Side-chain swaps in a nanobody against lipoprotein signal peptidase

The target was lipoprotein signal peptidase from Mediterraneibacter, and the binder was a nanobody; residues are numbered sequentially along each chain shown.
Target sequence: MKKNKFYPLAGTAVFLLDQWIKDYVEKNLKMGEKRKLAEKLELRRVHNPGICLGVFANKPEKVKKLTEVGTGIVTVTQMLTLLGNNHVLKKAGITLAAAGAWSNLADRYHKEKVVDYIGIKTEKKKLEQVTYNLGDFAIGAGGVLWVLGSMFKKGKEL
Starting nanobody, the first incumbent: QVQLVETGGGLVQAGGSLRLSCAASGRTFNLYLMAWFRQAPGTEREFVALIEYYGDTDYADSVKGRFVISRDNDKNMAYLQMNSLKSEDTAIYYCGAQRYYGGYYENYADMIDYWGQGTQVTVSS

Co-folded model of the target and the binder:
Amino acid sequence: MKKNKFYPLAGTAVFLLDQWIKDYVEKNLKMGEKRKLAEKLELRRVHNPGICLGVFANKPEKVKKLTEVGTGIVTVTQMLTLLGNNHVLKKAGITLAAAGAWSNLADRYHKEKVVDYIGIKTEKKKLEQVTYNLGDFAIGAGGVLWVLGSMFKKGKEL
Amino acid sequence: QVQLVETGGGLVQAGGSLRLSCAASGRTFNLYLMAWFRQAPGTEREFVALIEYYGDTDYADSVKGRFVISRDNDKNMAYLQMNSLKSEDTAIYYCGAQRYYGGYYENYADMIDYWGQGTQVTVSS
Repeated sequence: MKKNKFYPLAGTAVFLLDQWIKDYVEKNLKMGEKRKLAEKLELRRVHNPGICLGVFANKPEKVKKLTEVGTGIVTVTQMLTLLGNNHVLKKAGITLAAAGAWSNLADRYHKEKVVDYIGIKTEKKKLEQVTYNLGDFAIGAGGVLWVLGSMFKKGKEL
Repeated sequence: QVQLVETGGGLVQAGGSLRLSCAASGRTFNLYLMAWFRQAPGTEREFVALIEYYGDTDYADSVKGRFVISRDNDKNMAYLQMNSLKSEDTAIYYCGAQRYYGGYYENYADMIDYWGQGTQVTVSS
């Protein structure tokens, strides 16, 4: 019981950090402005009105609804995973994915679009145009950890 | 497949106002961004203002506080209200549009898929 409380607290911390960075770039960067973070990393201010690469960018109500449904599914999966007998990787993974999903959902409710701020400098123009946030990495990494963590429990119970 | 036509240009005294209009026609669904640029003789085309489909705007520092961009998505129109005009505002003003969100661009002109023919704005002293 008490150990399961660490997962929601860690998820909340990821959510708050992502939201804090989003607020920082909204207040301190102009659209199109970049600031160097490292050799190939930039801080940017980008508004993504769609899901992937702007898909449904002209249909904000559909994007909000899809994001709500996806976040709801991930949240229910998190509750079931934390209440069940599951590997720590699975618990950590879904908690991380939920944190990222909620962070992006909060943006869509408040701004109708997601704030992205991590850019990777590269020679391939289309890859350079893609910008990310910590919520995106949390969803991706969380998904991978959730899948990996699912493998350990299945082996014992099978 | 999108044509942009600017109207409202002309001659105006310094301190005066003009309102530019940009009408988009053709396949105008999903015009995510509309923008105004300007070009004075011997210079590069310069960003003036942009407006995203959902109403977010940005302005060049030189026009901030004096110009107001707006759009009517139902009519596929963008407007530029230019107030407190100065002689340095004299230029050909171009309407631009971006069909789909394209990610990050360092140069705002590179975001633009369709350009209008331009309308002359001349501010007399």
All structures and binding outcomes described here were computed; none was measured.

The first mutant combined E52D in CDR2 with Y104H in CDR3. In the starting binder, Glu52 formed a salt bridge with target Lys113. Tyr104 lay against target Gly32, Arg44, Val46 and Gln129, its side chain hydrogen-bonded to the backbone of Gly32, and its backbone paired with that of Gln129. E52D plus Y104H in the binder was expected to lower affinity for the target, and by a large margin, so the incumbent stayed. The model gave no dependable placement for either new side chain. Histidine is smaller and more polar than tyrosine, which may have cost contact at 104, but the shortened acid at 52 could also have contributed.

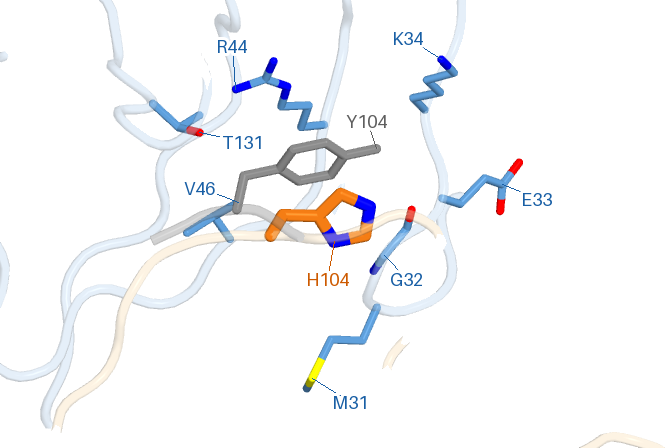
Close-up of Y104H laid onto the earlier design's pose, with the old side chain in gray, the new one in orange and target residues including Gly32, Arg44 and Val46 in blue. Only one of the repeated predictions is pictured each time, with dashes for its possible hydrogen bonds; the text goes by what most predictions agree on, which may be fewer bonds.

The next mutant paired Y54R in CDR2 with Y108K in CDR3. Tyr54 had rested on target Pro49, Ala57 and Pro60 and hydrogen-bonded to the backbone of Ala57, Asn58 and Lys59. Tyr108 had covered Met31 and Gly32, with a hydrogen bond to the Met31 backbone. Mutation: Y54R, Y108K; predicted binding call: weakened relative to the incumbent, severely. It was not carried forward, and its interface could not be modelled reliably. Both swaps replaced an aromatic ring with a positive charge, probably a poor exchange on a surface that already presents several lysines.

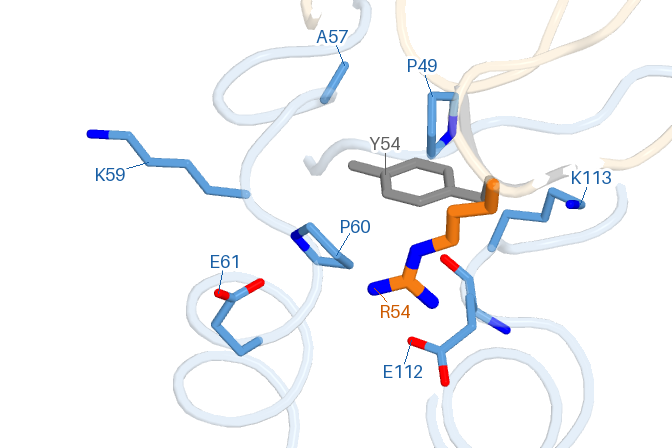
Close-up of Y54R laid onto the earlier design's pose, with target Pro49, Ala57, Lys59 and Pro60 among the residues drawn.

Two CDR3 swaps came next, Y101S and E106Q. Tyr101 had packed against target Val46, His47, Asn48, Pro49 and Gly54, while Glu106 had held a salt bridge with Lys34. With this pair, the binder's predicted affinity for the target held steady, and the incumbent was kept. Ser101 made only slight contact with His47, Pro49 and Ala57, Gln106 only grazed Lys34, and Tyr108 lost its contact with Gly32. The contacts alone would suggest a loss, so they do not explain the level result.

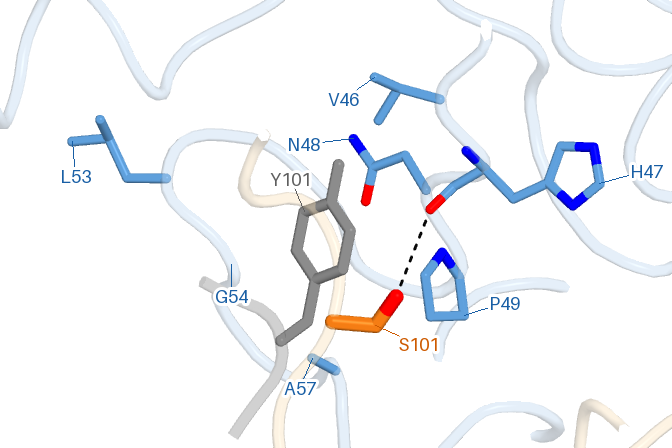
Close-up of Y101S, with target Val46, His47, Asn48 and Pro49 among the residues drawn.

Another mutant carried D58Y in CDR2 and G103R in CDR3. Asp58 had touched target Met31 only lightly, and Gly103 had done the same at Gln129. By prediction this mutant came out level with the incumbent, which was retained. Tyr58 now packed on Met31 and Arg45, and Arg103 on Gln129. Elsewhere, Leu50 lost its contact with Met31, Asn30 its contact with Asn58, and Asp56 its hydrogen bond to His47. The larger side chains brought new surface, but these losses may have offset it.

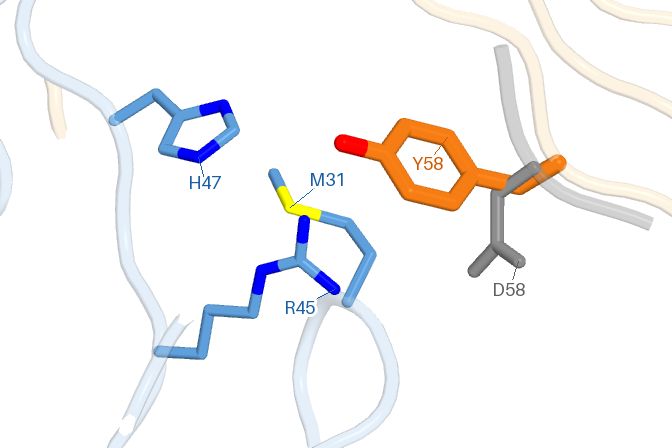
Close-up of D58Y, with target Met31, Arg45 and His47 drawn.

In CDR3, Y101F was then combined with Y104W. Tyr101 still covered target Val46, His47, Asn48, Pro49 and Gly54; Tyr104 still lay on Gly32, Arg44, Val46 and Gln129, with its side-chain hydrogen bond to the Gly32 backbone. The likely effect of Y101F plus Y104W was that binding got stronger, by a clear predicted step, and both swaps entered the incumbent. Phe101 kept all but the Gly54 contact. Trp104 gave up Gly32, gained Lys34 and preserved the backbone pairing with Gln129, although Glu52 lost its salt bridge with Lys113. The broader aromatic surface of tryptophan plausibly helped, but the two swaps were not separated.

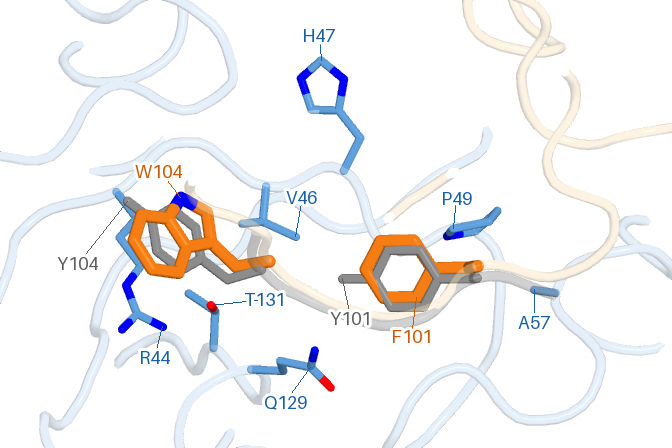
Close-up of Y104W and Y101F, with target Arg44, Val46, His47, Pro49 and Gln129 among the residues drawn.

The following mutant joined E52K in CDR2 to Y105F in CDR3. In the new incumbent, Glu52 touched target Met31 and His47 and hydrogen-bonded to His47, while Tyr105 packed on Gln129. E52K plus Y105F in the binder was expected to lower affinity for the target greatly, and neither was kept. No trustworthy arrangement emerged for Lys52 or Phe105. Reversing the charge at 52, not far from target Lys113, is a plausible cause, though Phe105 also lacked tyrosine's hydroxyl.

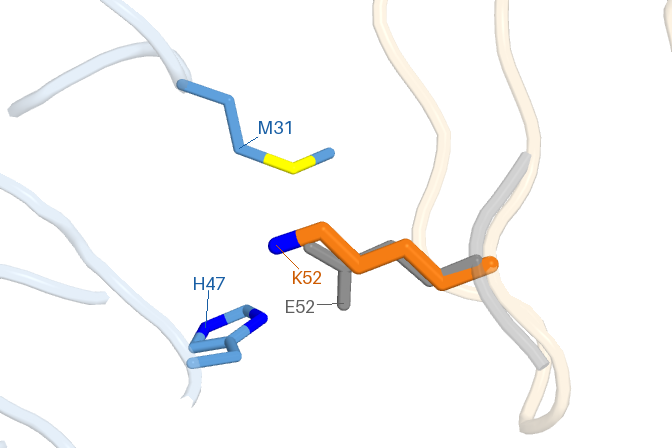
Close-up of E52K laid onto the earlier design's pose, with target Met31 and His47 drawn.

G103S and W104S changed neighboring CDR3 residues. Gly103 had brushed target Gln129; Trp104 had packed on Lys34, Arg44, Val46 and Gln129, with backbone pairing to Gln129. Mutation: G103S, W104S; predicted binding call: strongly weakened relative to the incumbent, which remained in place. The new contacts could not be assigned. Serine offers almost none of tryptophan's aromatic surface, the likeliest reason for the fall, although G103S was not tested apart.

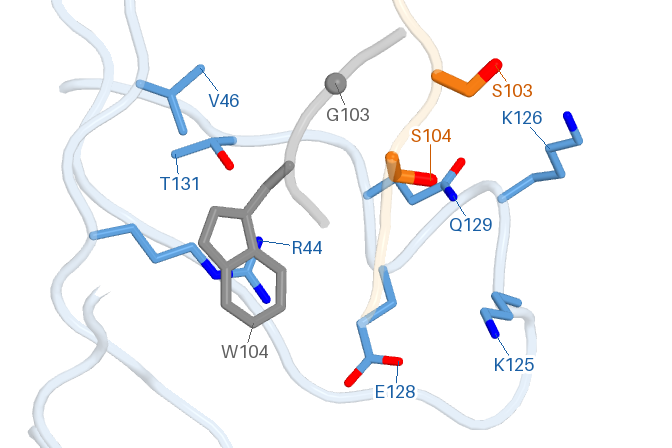
Close-up of W104S and G103S laid onto the earlier design's pose, with target Arg44, Val46, Glu128 and Gln129 among the residues drawn.

D56Q in CDR2 was tried with Y105N in CDR3. Asp56 had bridged to target Lys113 and both packed on and hydrogen-bonded to His47, despite lying near the like-charged Glu26. Tyr105 had packed on Gln129. For the binder carrying both swaps, predicted affinity for the target fell sharply, and the incumbent was unchanged. Neither replacement had a well-defined place in the model. Glutamine is neutral and cannot supply the charge that faced Lys113, but the loss of the ring at 105 may have mattered as well.

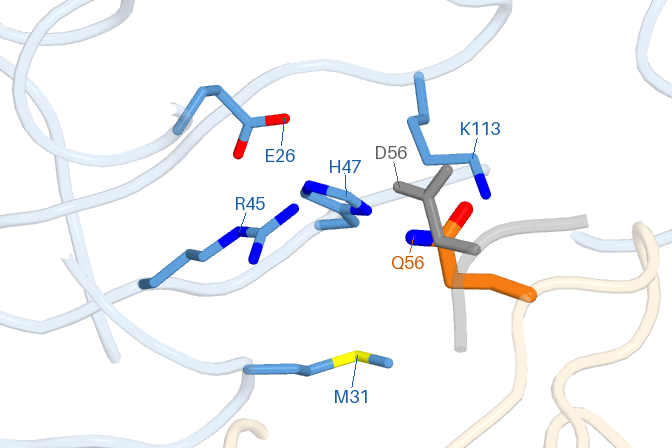
Close-up of D56Q, with target Glu26, Met31, Arg45, His47 and Lys113 drawn.

D58L in CDR2 and W104H in CDR3 formed the next mutant. Asp58 had packed on target Met31, and Trp104 on Lys34, Arg44, Val46 and Gln129, again with backbone pairing to Gln129. By prediction it came out far behind the incumbent and was set aside. The model did not resolve how either new side chain would sit. Histidine has a smaller, more polar ring than tryptophan, and leucine removes the acid near this basic surface; either could have contributed.

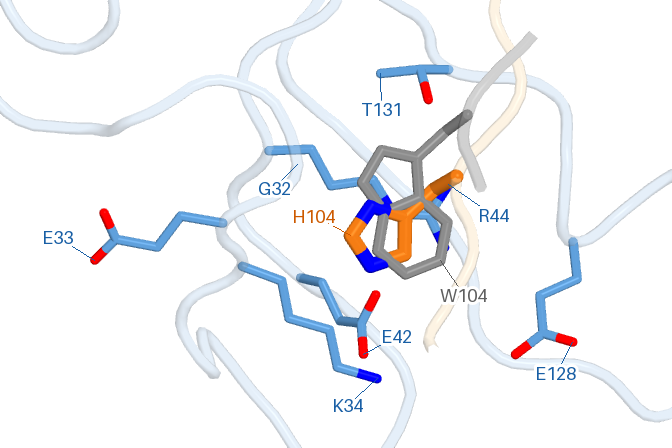
Close-up of W104H, with target Gly32, Lys34, Arg44 and Glu128 among the residues drawn.

D56N was then combined with W104E. Asp56 had held its salt bridge with target Lys113 and its contacts with His47; Trp104 had spanned Lys34, Arg44, Val46 and Gln129. The likely effect of D56N plus W104E was that binding got much weaker, and the incumbent stood. No settled contacts could be read for Asn56 or Glu104. One swap removed a negative charge facing a lysine and the other removed a large aromatic surface, so the predicted drop cannot be assigned to either alone.

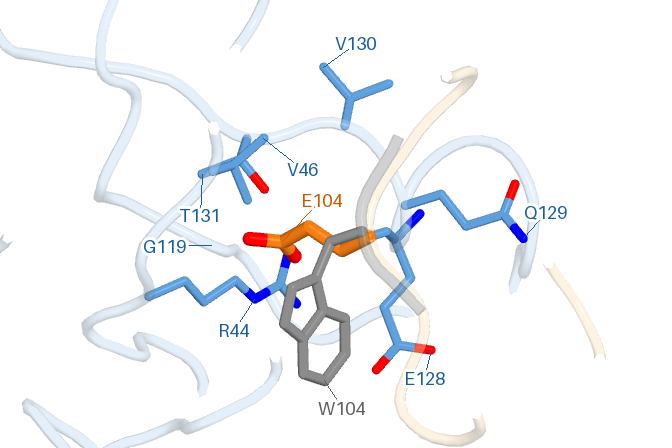
Close-up of W104E laid onto the earlier design's pose, with target Arg44, Val46, Glu128 and Gln129 among the residues drawn.

Two further CDR3 swaps were G102D and Y108I. Gly102 had only grazed target Gln129, whereas Tyr108 had packed on Met31 and Gly32 and hydrogen-bonded to the backbone of both. G102D plus Y108I in the binder was expected to raise affinity for the target, plainly rather than slightly, and both were carried forward. Asp102 still only grazed Gln129. Ile108 kept Met31 but lost Gly32 and the hydrogen bonds. Tyr105 exchanged packing on Gln129 for a hydrogen bond to it. Isoleucine's greasy side chain suits Met31, but the contacts do not fully explain the gain.

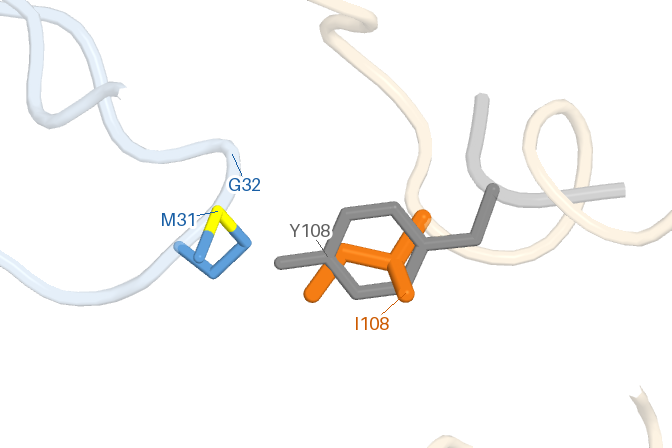
Close-up of Y108I, with target Met31 and Gly32 drawn.

D58A and W104Y came together next. Asp58 now packed on target Lys30 and hydrogen-bonded to the Met31 backbone, and Trp104 held Lys34, Arg44, Val46 and Gln129. Mutation: D58A, W104Y; predicted binding call: weakened relative to the incumbent, so neither swap was adopted. Ala58 barely reached Met31. Tyr104 regained the Gly32 backbone hydrogen bond and kept Arg44, Val46 and Gln129, but not Lys34. Alanine's lack of a polar group at 58 may have been the larger loss, though the pair leaves this open.

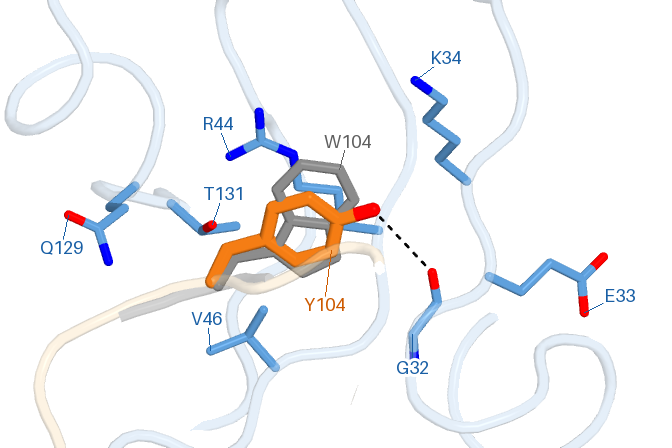
Close-up of W104Y, with target Gly32, Lys34, Arg44, Val46 and Gln129 among the residues drawn.

Within CDR2, E52Q was paired with D56H. Glu52 had packed on and hydrogen-bonded to target His47; Asp56 had done likewise while also bridging to Lys113. With these swaps, the binder's predicted affinity for the target fell steeply, and the incumbent was kept. The modelled interface was too uncertain to give new contacts. Together the swaps removed two acids from a region containing Lys113, a plausible source of the loss.

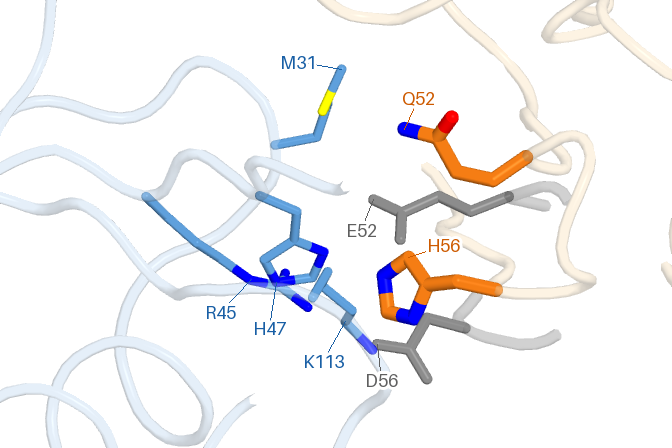
Close-up of E52Q and D56H, with target Met31, Arg45, His47 and Lys113 drawn.

D58Q in CDR2 was next joined with Y105H in CDR3. Asp58 had packed on target Lys30 and hydrogen-bonded to the Met31 backbone, and Tyr105 had hydrogen-bonded to Gln129. By prediction this mutant came out clearly ahead of the incumbent, and both swaps were carried forward. Gln58 kept the earlier contacts and added packing on Met31; His105 kept the hydrogen bond to Gln129; Leu33 also gained contact with Met31. Glutamine's longer side chain, still polar, may explain the added contact at 58.

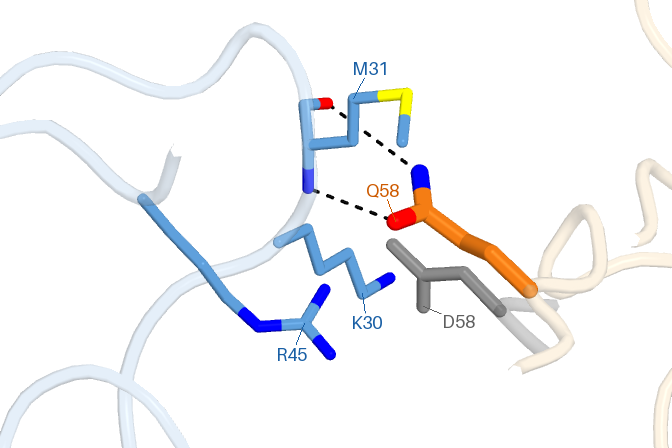
Close-up of D58Q, with target Lys30, Met31 and Arg45 drawn.

F29Y in CDR1 was tested with W104Y in CDR3. Phe29 had no steady contact with the target. Trp104 now covered Gly32, Lys34, Arg44, Val46, Glu128 and Gln129. The likely effect of F29Y plus W104Y was that binding got neither stronger nor weaker, and the incumbent was retained. Tyr29 only brushed Asn58. Tyr104 lost Lys34 and Glu128 but gained a hydrogen bond to the Gly32 backbone, which may have compensated for its smaller ring.

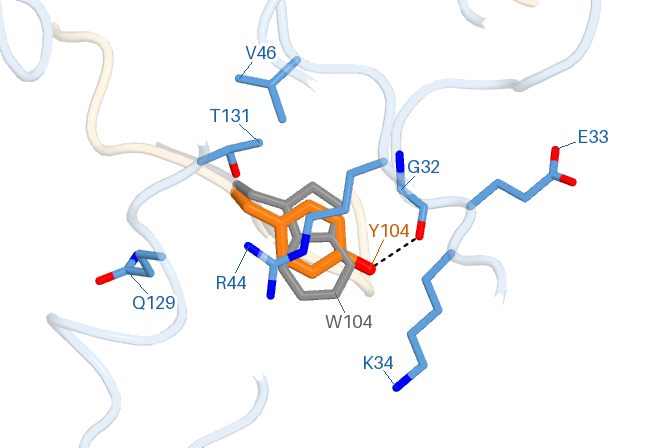
Close-up of W104Y in the later incumbent, with target Gly32, Lys34, Arg44, Val46 and Gln129 among the residues drawn.

N30Q in CDR1 was combined with D56H in CDR2. Asn30 had packed on target Asn58 and hydrogen-bonded to its backbone; Asp56 had bridged to Lys113 and contacted His47. N30Q plus D56H in the binder was expected to lower affinity for the target, and the incumbent was not replaced. Gln30 barely met Asn58. His56 still packed on His47 and, like Gln58, hydrogen-bonded to Arg45, but the Lys113 salt bridge was gone. Histidine is a weaker partner for lysine than a full negative charge, though the loss at 30 may also have counted.

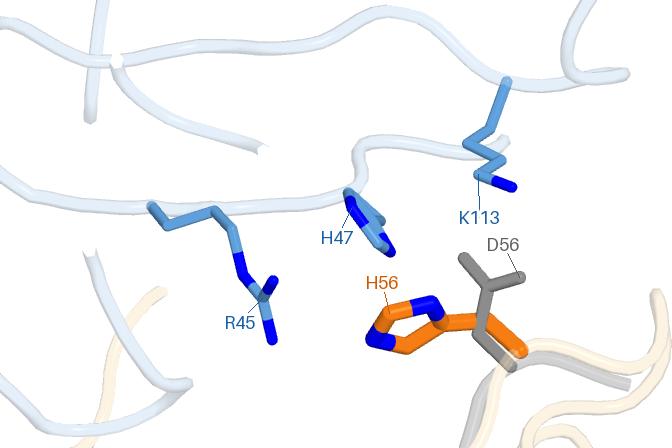
Close-up of D56H, with target Arg45, His47 and Lys113 drawn.

E52Q in CDR2 was also tried with E106Y in CDR3. Glu52 had touched target Met31 and His47 and hydrogen-bonded to His47, while Glu106 had formed a salt bridge with Lys34. Mutation: E52Q, E106Y; predicted binding call: far weaker relative to the incumbent, so neither swap was accepted. No reliable contacts were obtained for either residue. Both replacements removed a negative charge, and tyrosine is also much bulkier than the glutamine tolerated earlier at 106; the pair does not show which change mattered.

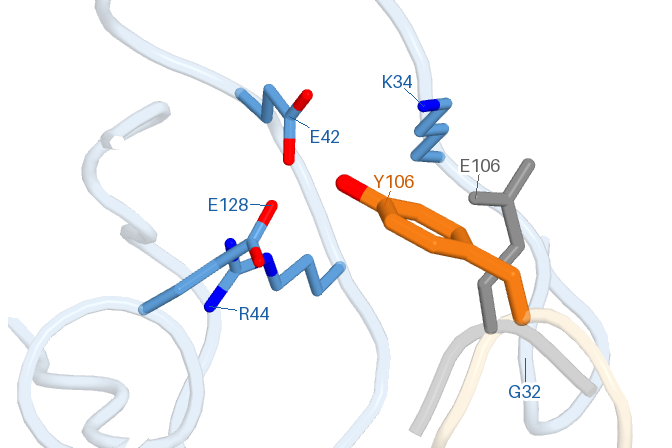
Close-up of E106Y laid onto the earlier design's pose, with target Gly32, Lys34, Arg44 and Glu128 among the residues drawn.

The best design overall was therefore the incumbent carrying D58Q, Y101F, G102D, Y104W, Y105H and Y108I. It was predicted to bind far better than the starting nanobody, with moderate confidence in its modelled interface.
Final nanobody: QVQLVETGGGLVQAGGSLRLSCAASGRTFNLYLMAWFRQAPGTEREFVALIEYYGDTQYADSVKGRFVISRDNDKNMAYLQMNSLKSEDTAIYYCGAQRYFDGWHENIADMIDYWGQGTQVTVSS

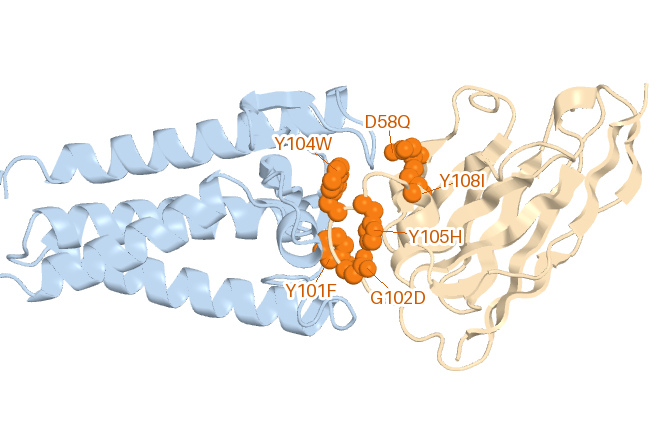
The whole final complex, with the target in pale blue, the binder in pale orange and the side chains that differ from the start shown as orange spheres.

Taken together, the predictions favor a large aromatic residue at binder position 104, against target Arg44, Val46 and Gln129. Tryptophan was present in every improved design and tyrosine was sometimes tolerated, whereas histidine, serine and glutamate each appeared only in mutants that fell badly. At 101, phenylalanine suits the patch around Val46 and Pro49, although the level result with serine suggests that this position is less demanding. At 108, isoleucine against Met31 is favored, and lysine is best avoided.

In CDR2, the predictions favor keeping Glu52 near His47 and Asp56 opposite Lys113. Every mutant that changed either one lost predicted affinity, but always alongside a second swap, so the size of each contribution is unknown. Position 58 favors a polar side chain long enough to reach Lys30 and Met31, as glutamine does; alanine and leucine appeared only in weaker mutants. Tyr54 is worth keeping beside Pro60, with arginine a doubtful substitute. At 105, histidine can hold Gln129, while phenylalanine and asparagine remain suspect. Glu106 pairs well with Lys34, yet glutamine there was compatible with unchanged binding. Above all, the predictions caution against adding positive charge to the binder where the target already presents lysines, and against trimming the aromatic side chain at 104.